# Designing a minibinder against a fibronectin type-III domain

A phenylalanine on one strand of the target offers its ring to two helices of the binder. The target is a fibronectin type-III domain-containing protein from Xiphophorus maculatus, possibly a single domain of it, and the binder is a 68-residue minibinder. All complexes here are computer models, and all binding outcomes are predictions drawn from them, with nothing measured.

Target sequence: GVKQVVTNLSVFNVTTSSLFVYWTKPKGNSSFYRVHWKGGRINDQINVSETSLTISNLTAGEQYTITVSAVAADKLTEGKSETVVIYTSK

Starting binder: SEAELYAAIDELLAGESPRLRRRVRRAAARKDFDRFARLIVRPLMEIDEERMRRLHRRLQRGVEEARQ

Computed backbone of the complex, before any changes:
């Protein structure tokens, strides 16, 4: 199968409690994307079929590490993840 | 500046329907930046990477200035 590498992971519209993240779909067919975020006591993830997500209920003034990877149609092939680090507004 | 935000919006949406352009501009004018972000994702991802990065930066700066 085609490599499942997300690109251009970008963060937009950062507030005290939320942020919007989006990325470019990799070449090939993906079943879904896994989005993981960790900061303070928050360590959570969700699977989405779209290439963007609003992450809510975040702690203000906190550093978050956000990781996105594509999961191939066979659900067994790991795509390379991309990571961004961002602080929410105080 | 506000003018710079709308210039970036118009550049991004030049090939899109007038309806989408109006919706995006309305969201920006209302400072509904969550709706704004959701509306521009597809157009941003359909242009080449260099243009995408440049427009993203302009749009992000415009949103930050409008929020202040």

The phenylalanine is target F12, and it shares the site with target F20 and Y22 and several polar residues. The binder meets them with helices 3 and 4. Each step changes the parent, meaning the best binder so far, and is compared with it.

## Step 1: E49L

Binder E49, in helix 4, rests against N8 in a target loop. If E49L is made, binding is predicted to suffer. The variant has no reliable placement on the target, so its contacts cannot be read. A polar side chain may suit the asparagine's surroundings better than leucine does.

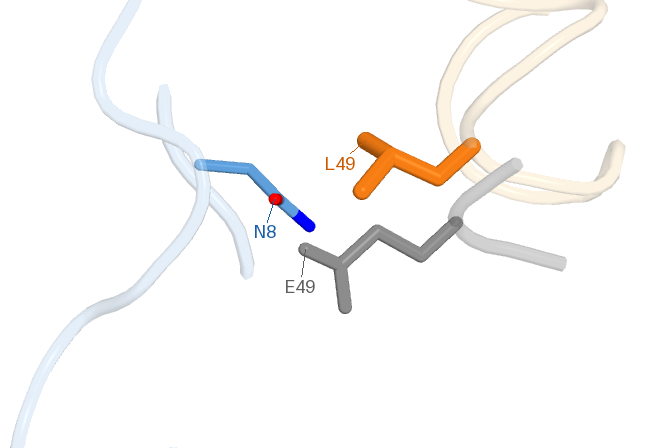
E49L beside target N8, with the old side chain gray, the new one orange and target residues blue. Only one of the repeated predictions is pictured each time, with dashes for its possible hydrogen bonds; only those that persist from model to model count as bonds in the text.

## Step 2: F33W, L44H, E49I, Q60M

In helix 3, F33 grazes target N13 and L44 lies against target Y22. In helix 4, E49 meets target N8 and Q60 meets target F12. Modelled binding for this variant is a loss relative to the parent, and its position is uncertain. Position 49 again turns hydrophobic, but any of the four changes could be responsible.

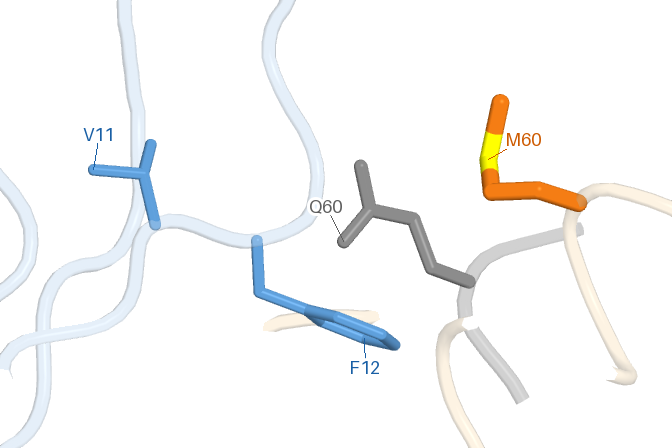
Q60M with target V11 and F12, overlaid on the parent's pose.

## Step 3: A37S, R53K, L59W, Q60M

A37 in helix 3 touches target F12 and F20. In helix 4, R53 brushes target N8, while L59 and Q60 lean on target F12. Set against the parent, the variant is predicted to bind worse, and it finds no dependable fit. A hydroxyl beside the rings or a bulky tryptophan could disturb the packing, though neither is tested alone.

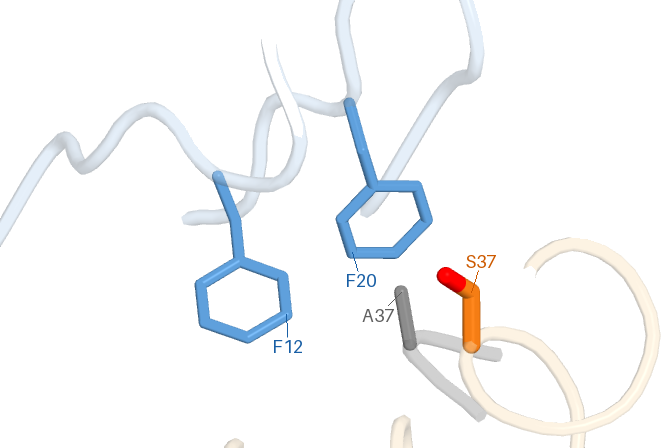
A37S with target F12 and F20, overlaid on the parent's pose.

## Step 4: R67E

R67, at the end of helix 4, hydrogen-bonds to target N13. With R67E, the binder is expected to grip the target less well. No trustworthy complex emerges. Glutamate is shorter, oppositely charged and unable to donate a hydrogen bond, so it probably cannot take over arginine's role.

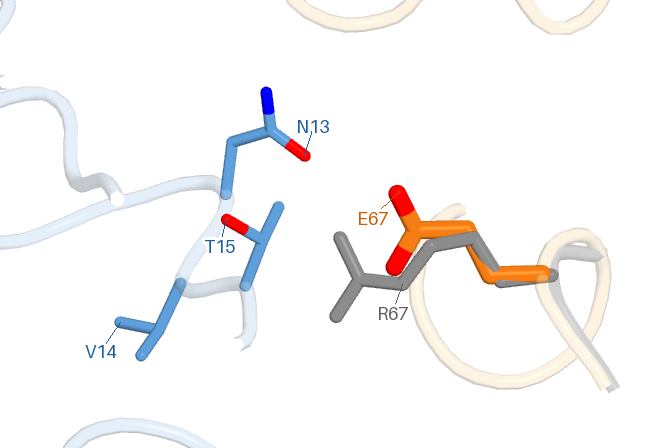
R67E with target N13, V14 and T15, overlaid on the parent's pose.

## Step 5: F36M, A37S, M45I, V63A

F36 and A37 in helix 3 and V63 in helix 4 all touch target F12. A37 also reaches target F20, and M45 in helix 3 meets target T51. Bottom line on this set: poorer predicted binding, with no settled placement. Thinning the hydrophobic cover around F12 is one possible cause, and the parent remains the starting design.

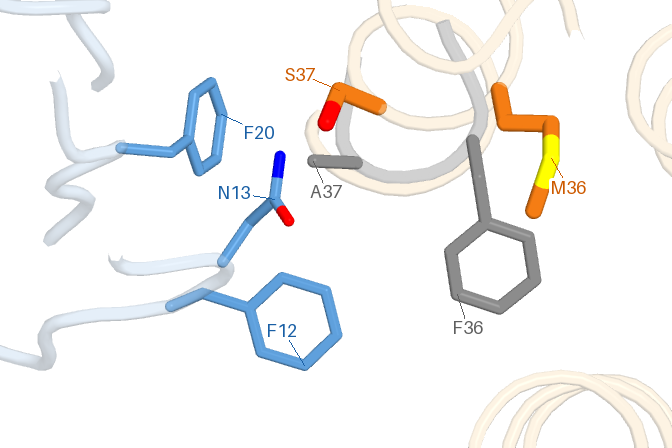
A37S and F36M with target F12, N13 and F20, overlaid on the parent's pose.

## Step 6: M45L

M45 reaches from helix 3 to T51 in a target loop. If leucine takes its place, binding is predicted to improve. L45 lies against target Y22 and W23 instead, and binder F33 gains a hydrogen bond to target N13 that involves the backbone. The compact, branched leucine probably fits this aromatic edge better than flexible methionine. M45L is carried forward.

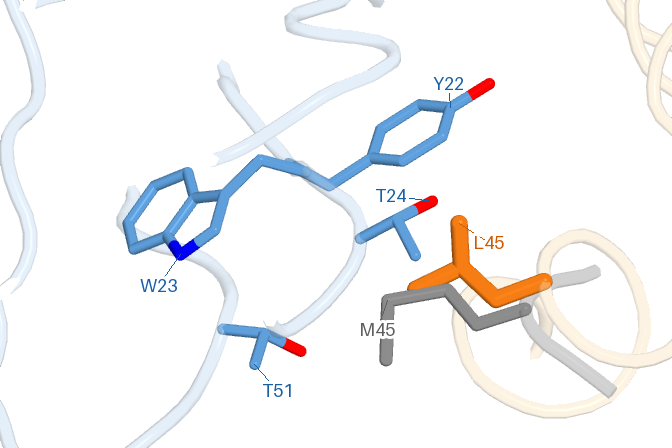
M45L with target Y22, W23, T24 and T51.

## Step 7: L44Q

In the new parent, L44 in helix 3 only skims target Y22. The computed result for L44Q is a large loss of binding, and the variant cannot be placed reliably. So light a contact does not explain so large an effect. Leucine may support the binder's own helix packing, or keep water away from the neighboring hydrophobic contacts.

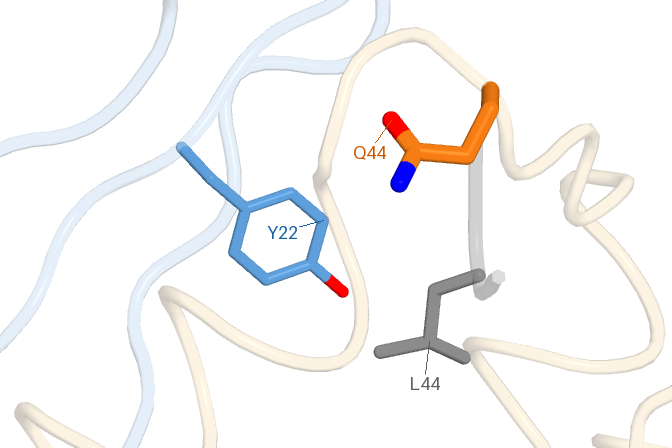
L44Q with target Y22, overlaid on the parent's pose.

## Step 8: A37F, V41S, L45R, E65R

Along helix 3, A37 touches target F12 and F20, V41 touches target F20, Y22 and S52, and L45 touches target Y22 and W23. E65 in helix 4 has no lasting target contact. Against the parent, this variant is predicted to bind far worse, with no convincing orientation. Serine and arginine replace hydrophobic residues facing the rings, a plausible cost, although the phenylalanine could also crowd the interface.

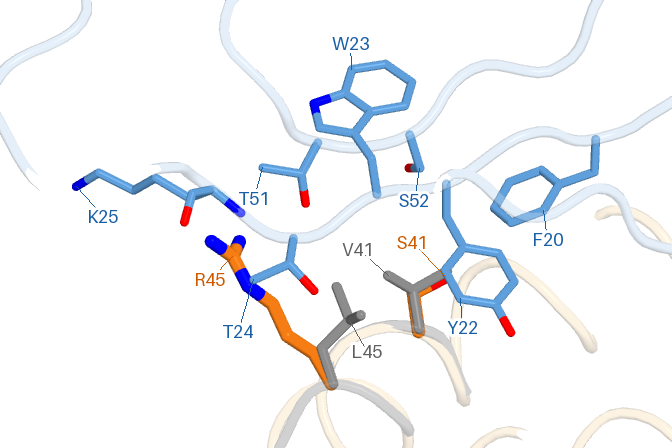
L45R and V41S with target F20, Y22, W23, T24, K25, T51 and S52, overlaid on the parent's pose.

## Step 9: L44R

Binder L44 still makes only glancing contact with target Y22. With L44R, the modelled grip is much weaker and the placement is again uncertain. Glutamine and arginine both fare badly as single changes, which suggests that this position needs a nonpolar side chain.

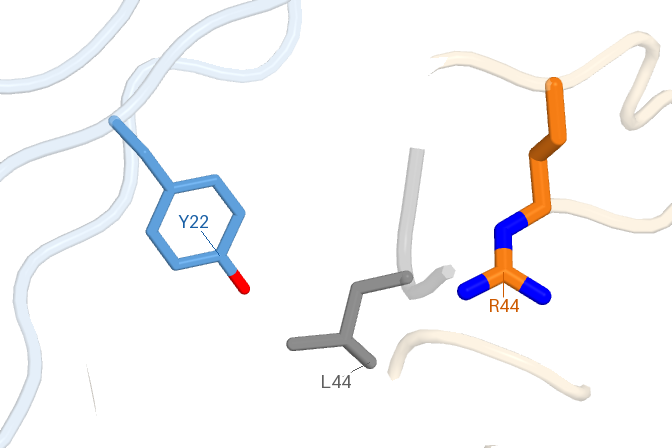
L44R with target Y22, overlaid on the parent's pose.

## Step 10: D34F

D34, early in helix 3, hydrogen-bonds to target T54. Bottom line on D34F: much poorer predicted binding, without a credible bound arrangement. Phenylalanine cannot make that bond, and its ring may be too large for the space beside the threonine.

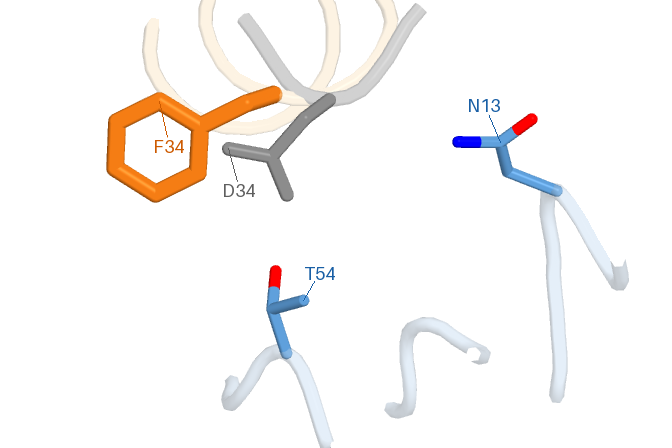
D34F with target N13 and T54, overlaid on the parent's pose.

## Step 11: R38E, L44F, L45V, H56R

In helix 3, R38 brushes target F20 and T54, L44 brushes target Y22, and L45 rests on target Y22 and W23. H56 in helix 4 lies against target F12 and Y22, hydrogen-bonding to Y22 and the backbone of target V11. If all four change, predicted binding falls sharply. The variant has no dependable placement. Arginine may be unable to reproduce histidine's mix of ring packing and hydrogen bonding, but the other changes could matter as much.

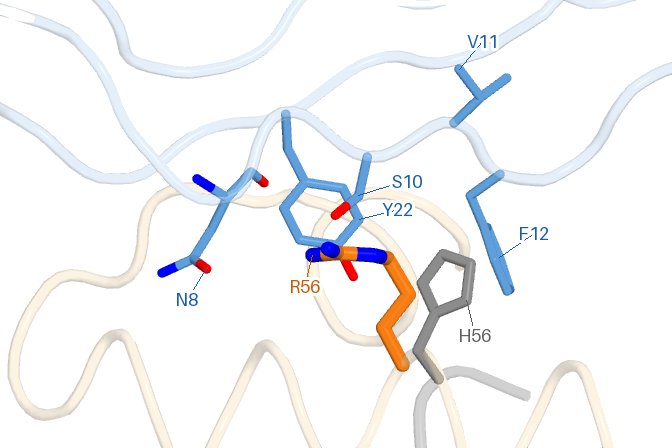
H56R with target N8, S10, V11, F12 and Y22, overlaid on the parent's pose.

## Step 12: M52R

M52 in helix 4 rests against target N8. For M52R, the computed result is a large gain over the parent. R52 keeps that contact and hydrogen-bonds to target N8, S10 and Y22. Its long chain and guanidinium group probably engage amide and hydroxyl groups that methionine leaves unused. M52R joins M45L in the parent.

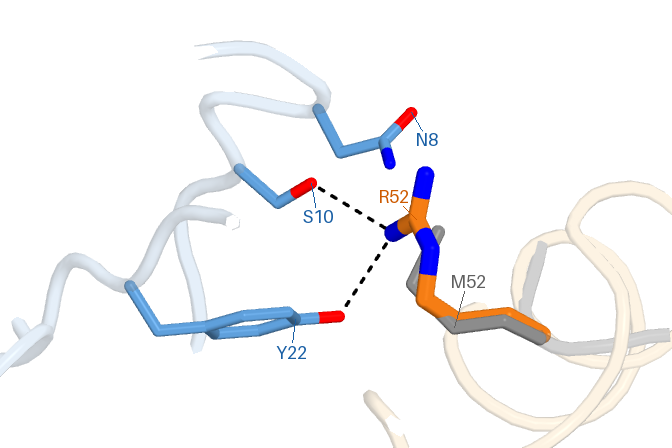
M52R with target N8, S10 and Y22.

## Step 13: D34V

D34 now both touches and hydrogen-bonds to target T54. Compared with the parent, D34V is predicted to bind worse. V34 meets target V14 instead, as does binder F33. Binder Q60 gains contact with target N13 and a hydrogen bond to its backbone.

Meanwhile, binder A37 loses target F12, V41 loses target S52, and L45 loses target W23. Helix 3 appears to shift without its bond to T54, giving up more than it gains. The parent keeps D34.

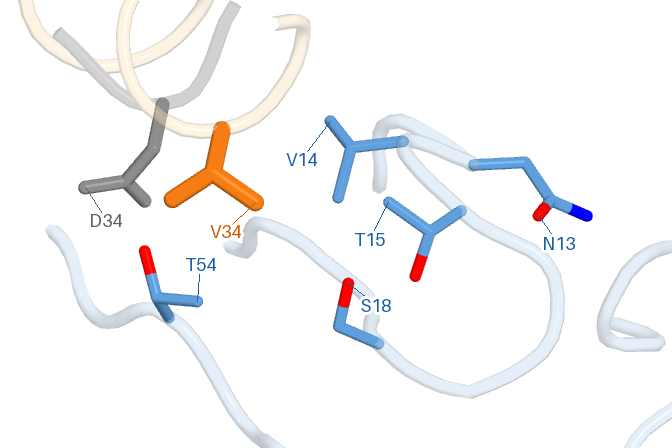
D34V with target N13, V14, T15, S18 and T54.

## Step 14: D34V, A37L, V63I, R67H

D34 touches and hydrogen-bonds to target T54, A37 meets target F12 and F20, and V63 meets target F12. R67 hydrogen-bonds to target N13 and the backbone of target V14. With these four changes, the binder is predicted to grip the target better.

V34 rests against T54, and L37 against F12 and F20. I63 only grazes target F12, N13 and V14, while H67 keeps the bond to the V14 backbone. Binder F36 and I40 leave F12, and L44 moves to it from target Y22. Binder H56 gains packing against target V11, and Q60 bonds to the N13 backbone.

Since D34V alone is unfavorable, the gain depends on its companions. Leucine may fill the space by the two rings better than alanine and so steady helix 3, but no variant isolates it. All four changes are carried forward.

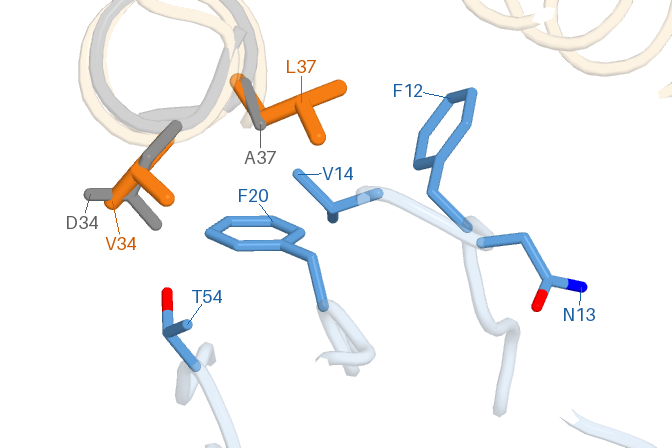
A37L and D34V with target F12, N13, V14, F20 and T54.

## Step 15: F33L, L37Q, H56F, H67M

F33 grazes target V14, and L37 lies against target F12 and F20. H56 touches target V11, F12 and Y22, hydrogen-bonding to Y22 and the V11 backbone, while H67 bonds to the V14 backbone. Bottom line on this set: far poorer predicted binding, and no reliable placement. Neither replacement for histidine can make the same side-chain bonds, and glutamine brings a polar group to the rings. Any of these could contribute.

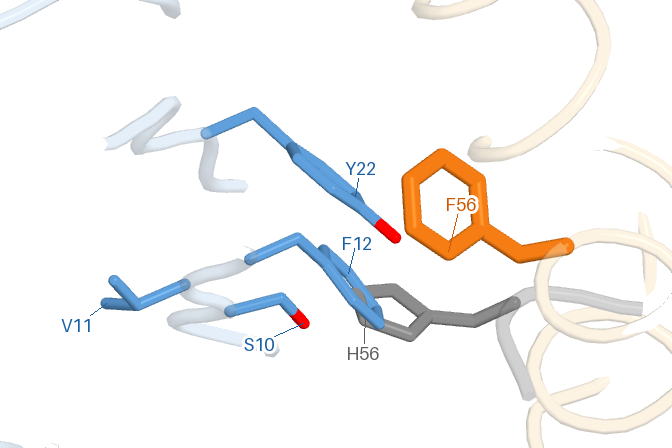
H56F with target S10, V11, F12 and Y22.

## Step 16: V34D, L45M, I63M, H67R

V34 meets target T54, and L45 meets target Y22 and W23. I63 skims target F12, N13 and V14, and H67 bonds to the V14 backbone. If these four change, three of them back to their starting residues, binding is predicted to weaken.

D34 regains its bond to T54, M63 touches F12, R67 bonds to the backbone of N13 and V14, and binder H56 reaches target S10. M45 keeps Y22 but trades W23 for target T24. The added hydrogen bonds do not explain a loss. Giving up leucine at 45 is a candidate, in line with step 6, though it is not isolated here.

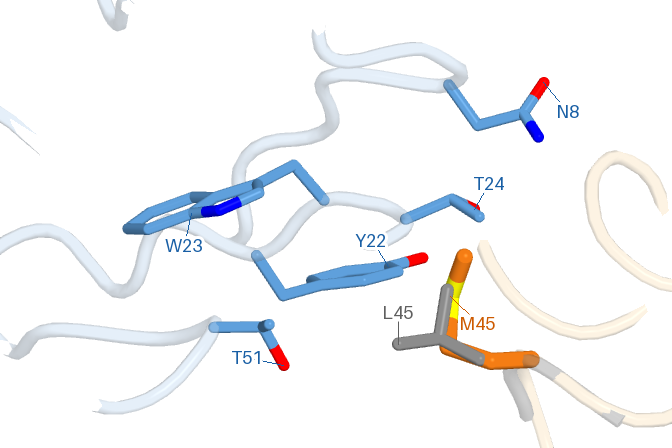
L45M with target N8, Y22, W23, T24 and T51.

## Step 17: D32P, V34F, L37F, G62A

D32, in a binder loop, and G62, in helix 4, have no persistent target contacts. V34 rests against target T54, and L37 against target F12 and F20. The modelled result for this variant is a large loss relative to the parent, with its position unresolved. Crowding by the new rings would agree with steps 8 and 10, although proline could also distort the approach to helix 3.

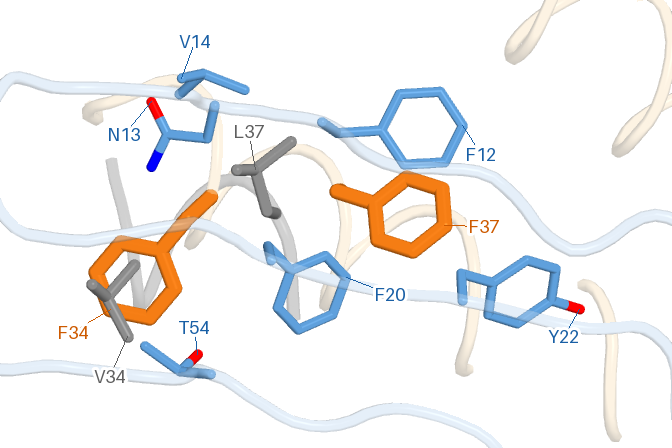
L37F and V34F with target F12, N13, V14, F20, Y22 and T54.

## The resulting design

The best design comes from step 14 and carries D34V, A37L, M45L, M52R, V63I and R67H. It is predicted to bind far better than the starting design, and its interface is modelled with confidence.

Final binder: SEAELYAAIDELLAGESPRLRRRVRRAAARKDFVRFLRLIVRPLLEIDEERRRRLHRRLQRGIEEAHQ

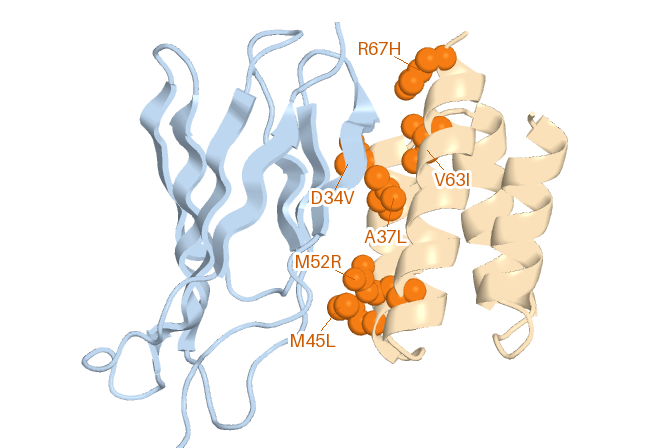
The final complex, with the target pale blue, the binder pale orange and side chains that differ from the start as orange spheres.

## What this target wants from a binder

The predictions favor medium-sized aliphatic side chains over target F12, F20, Y22 and W23, supplied by binder L37, V41, L44, L45 and L59. Single changes support leucine over methionine at 45, and over glutamine or arginine at 44. The evidence for the others comes from contacts and grouped changes.

Along the polar margin, the predictions favor hydrogen-bonding side chains. Binder R52, reaching target S10 and Y22 in the final model, brings the largest predicted gain. Binder H56 bonds to target Y22 and the V11 backbone, while Q60 and H67 bond to the backbone of target N13 and V14, respectively. Glutamate is preferred to leucine at 49, beside target N8. Near target T54, position 34 favors aspartate unless valine comes with the other changes of step 14.

The models argue against phenylalanine at 34, glutamate at 67 and polar residues at 44. Less directly, they also discourage aromatic or polar residues at 37, polar ones at 41 and 45, and replacing H56.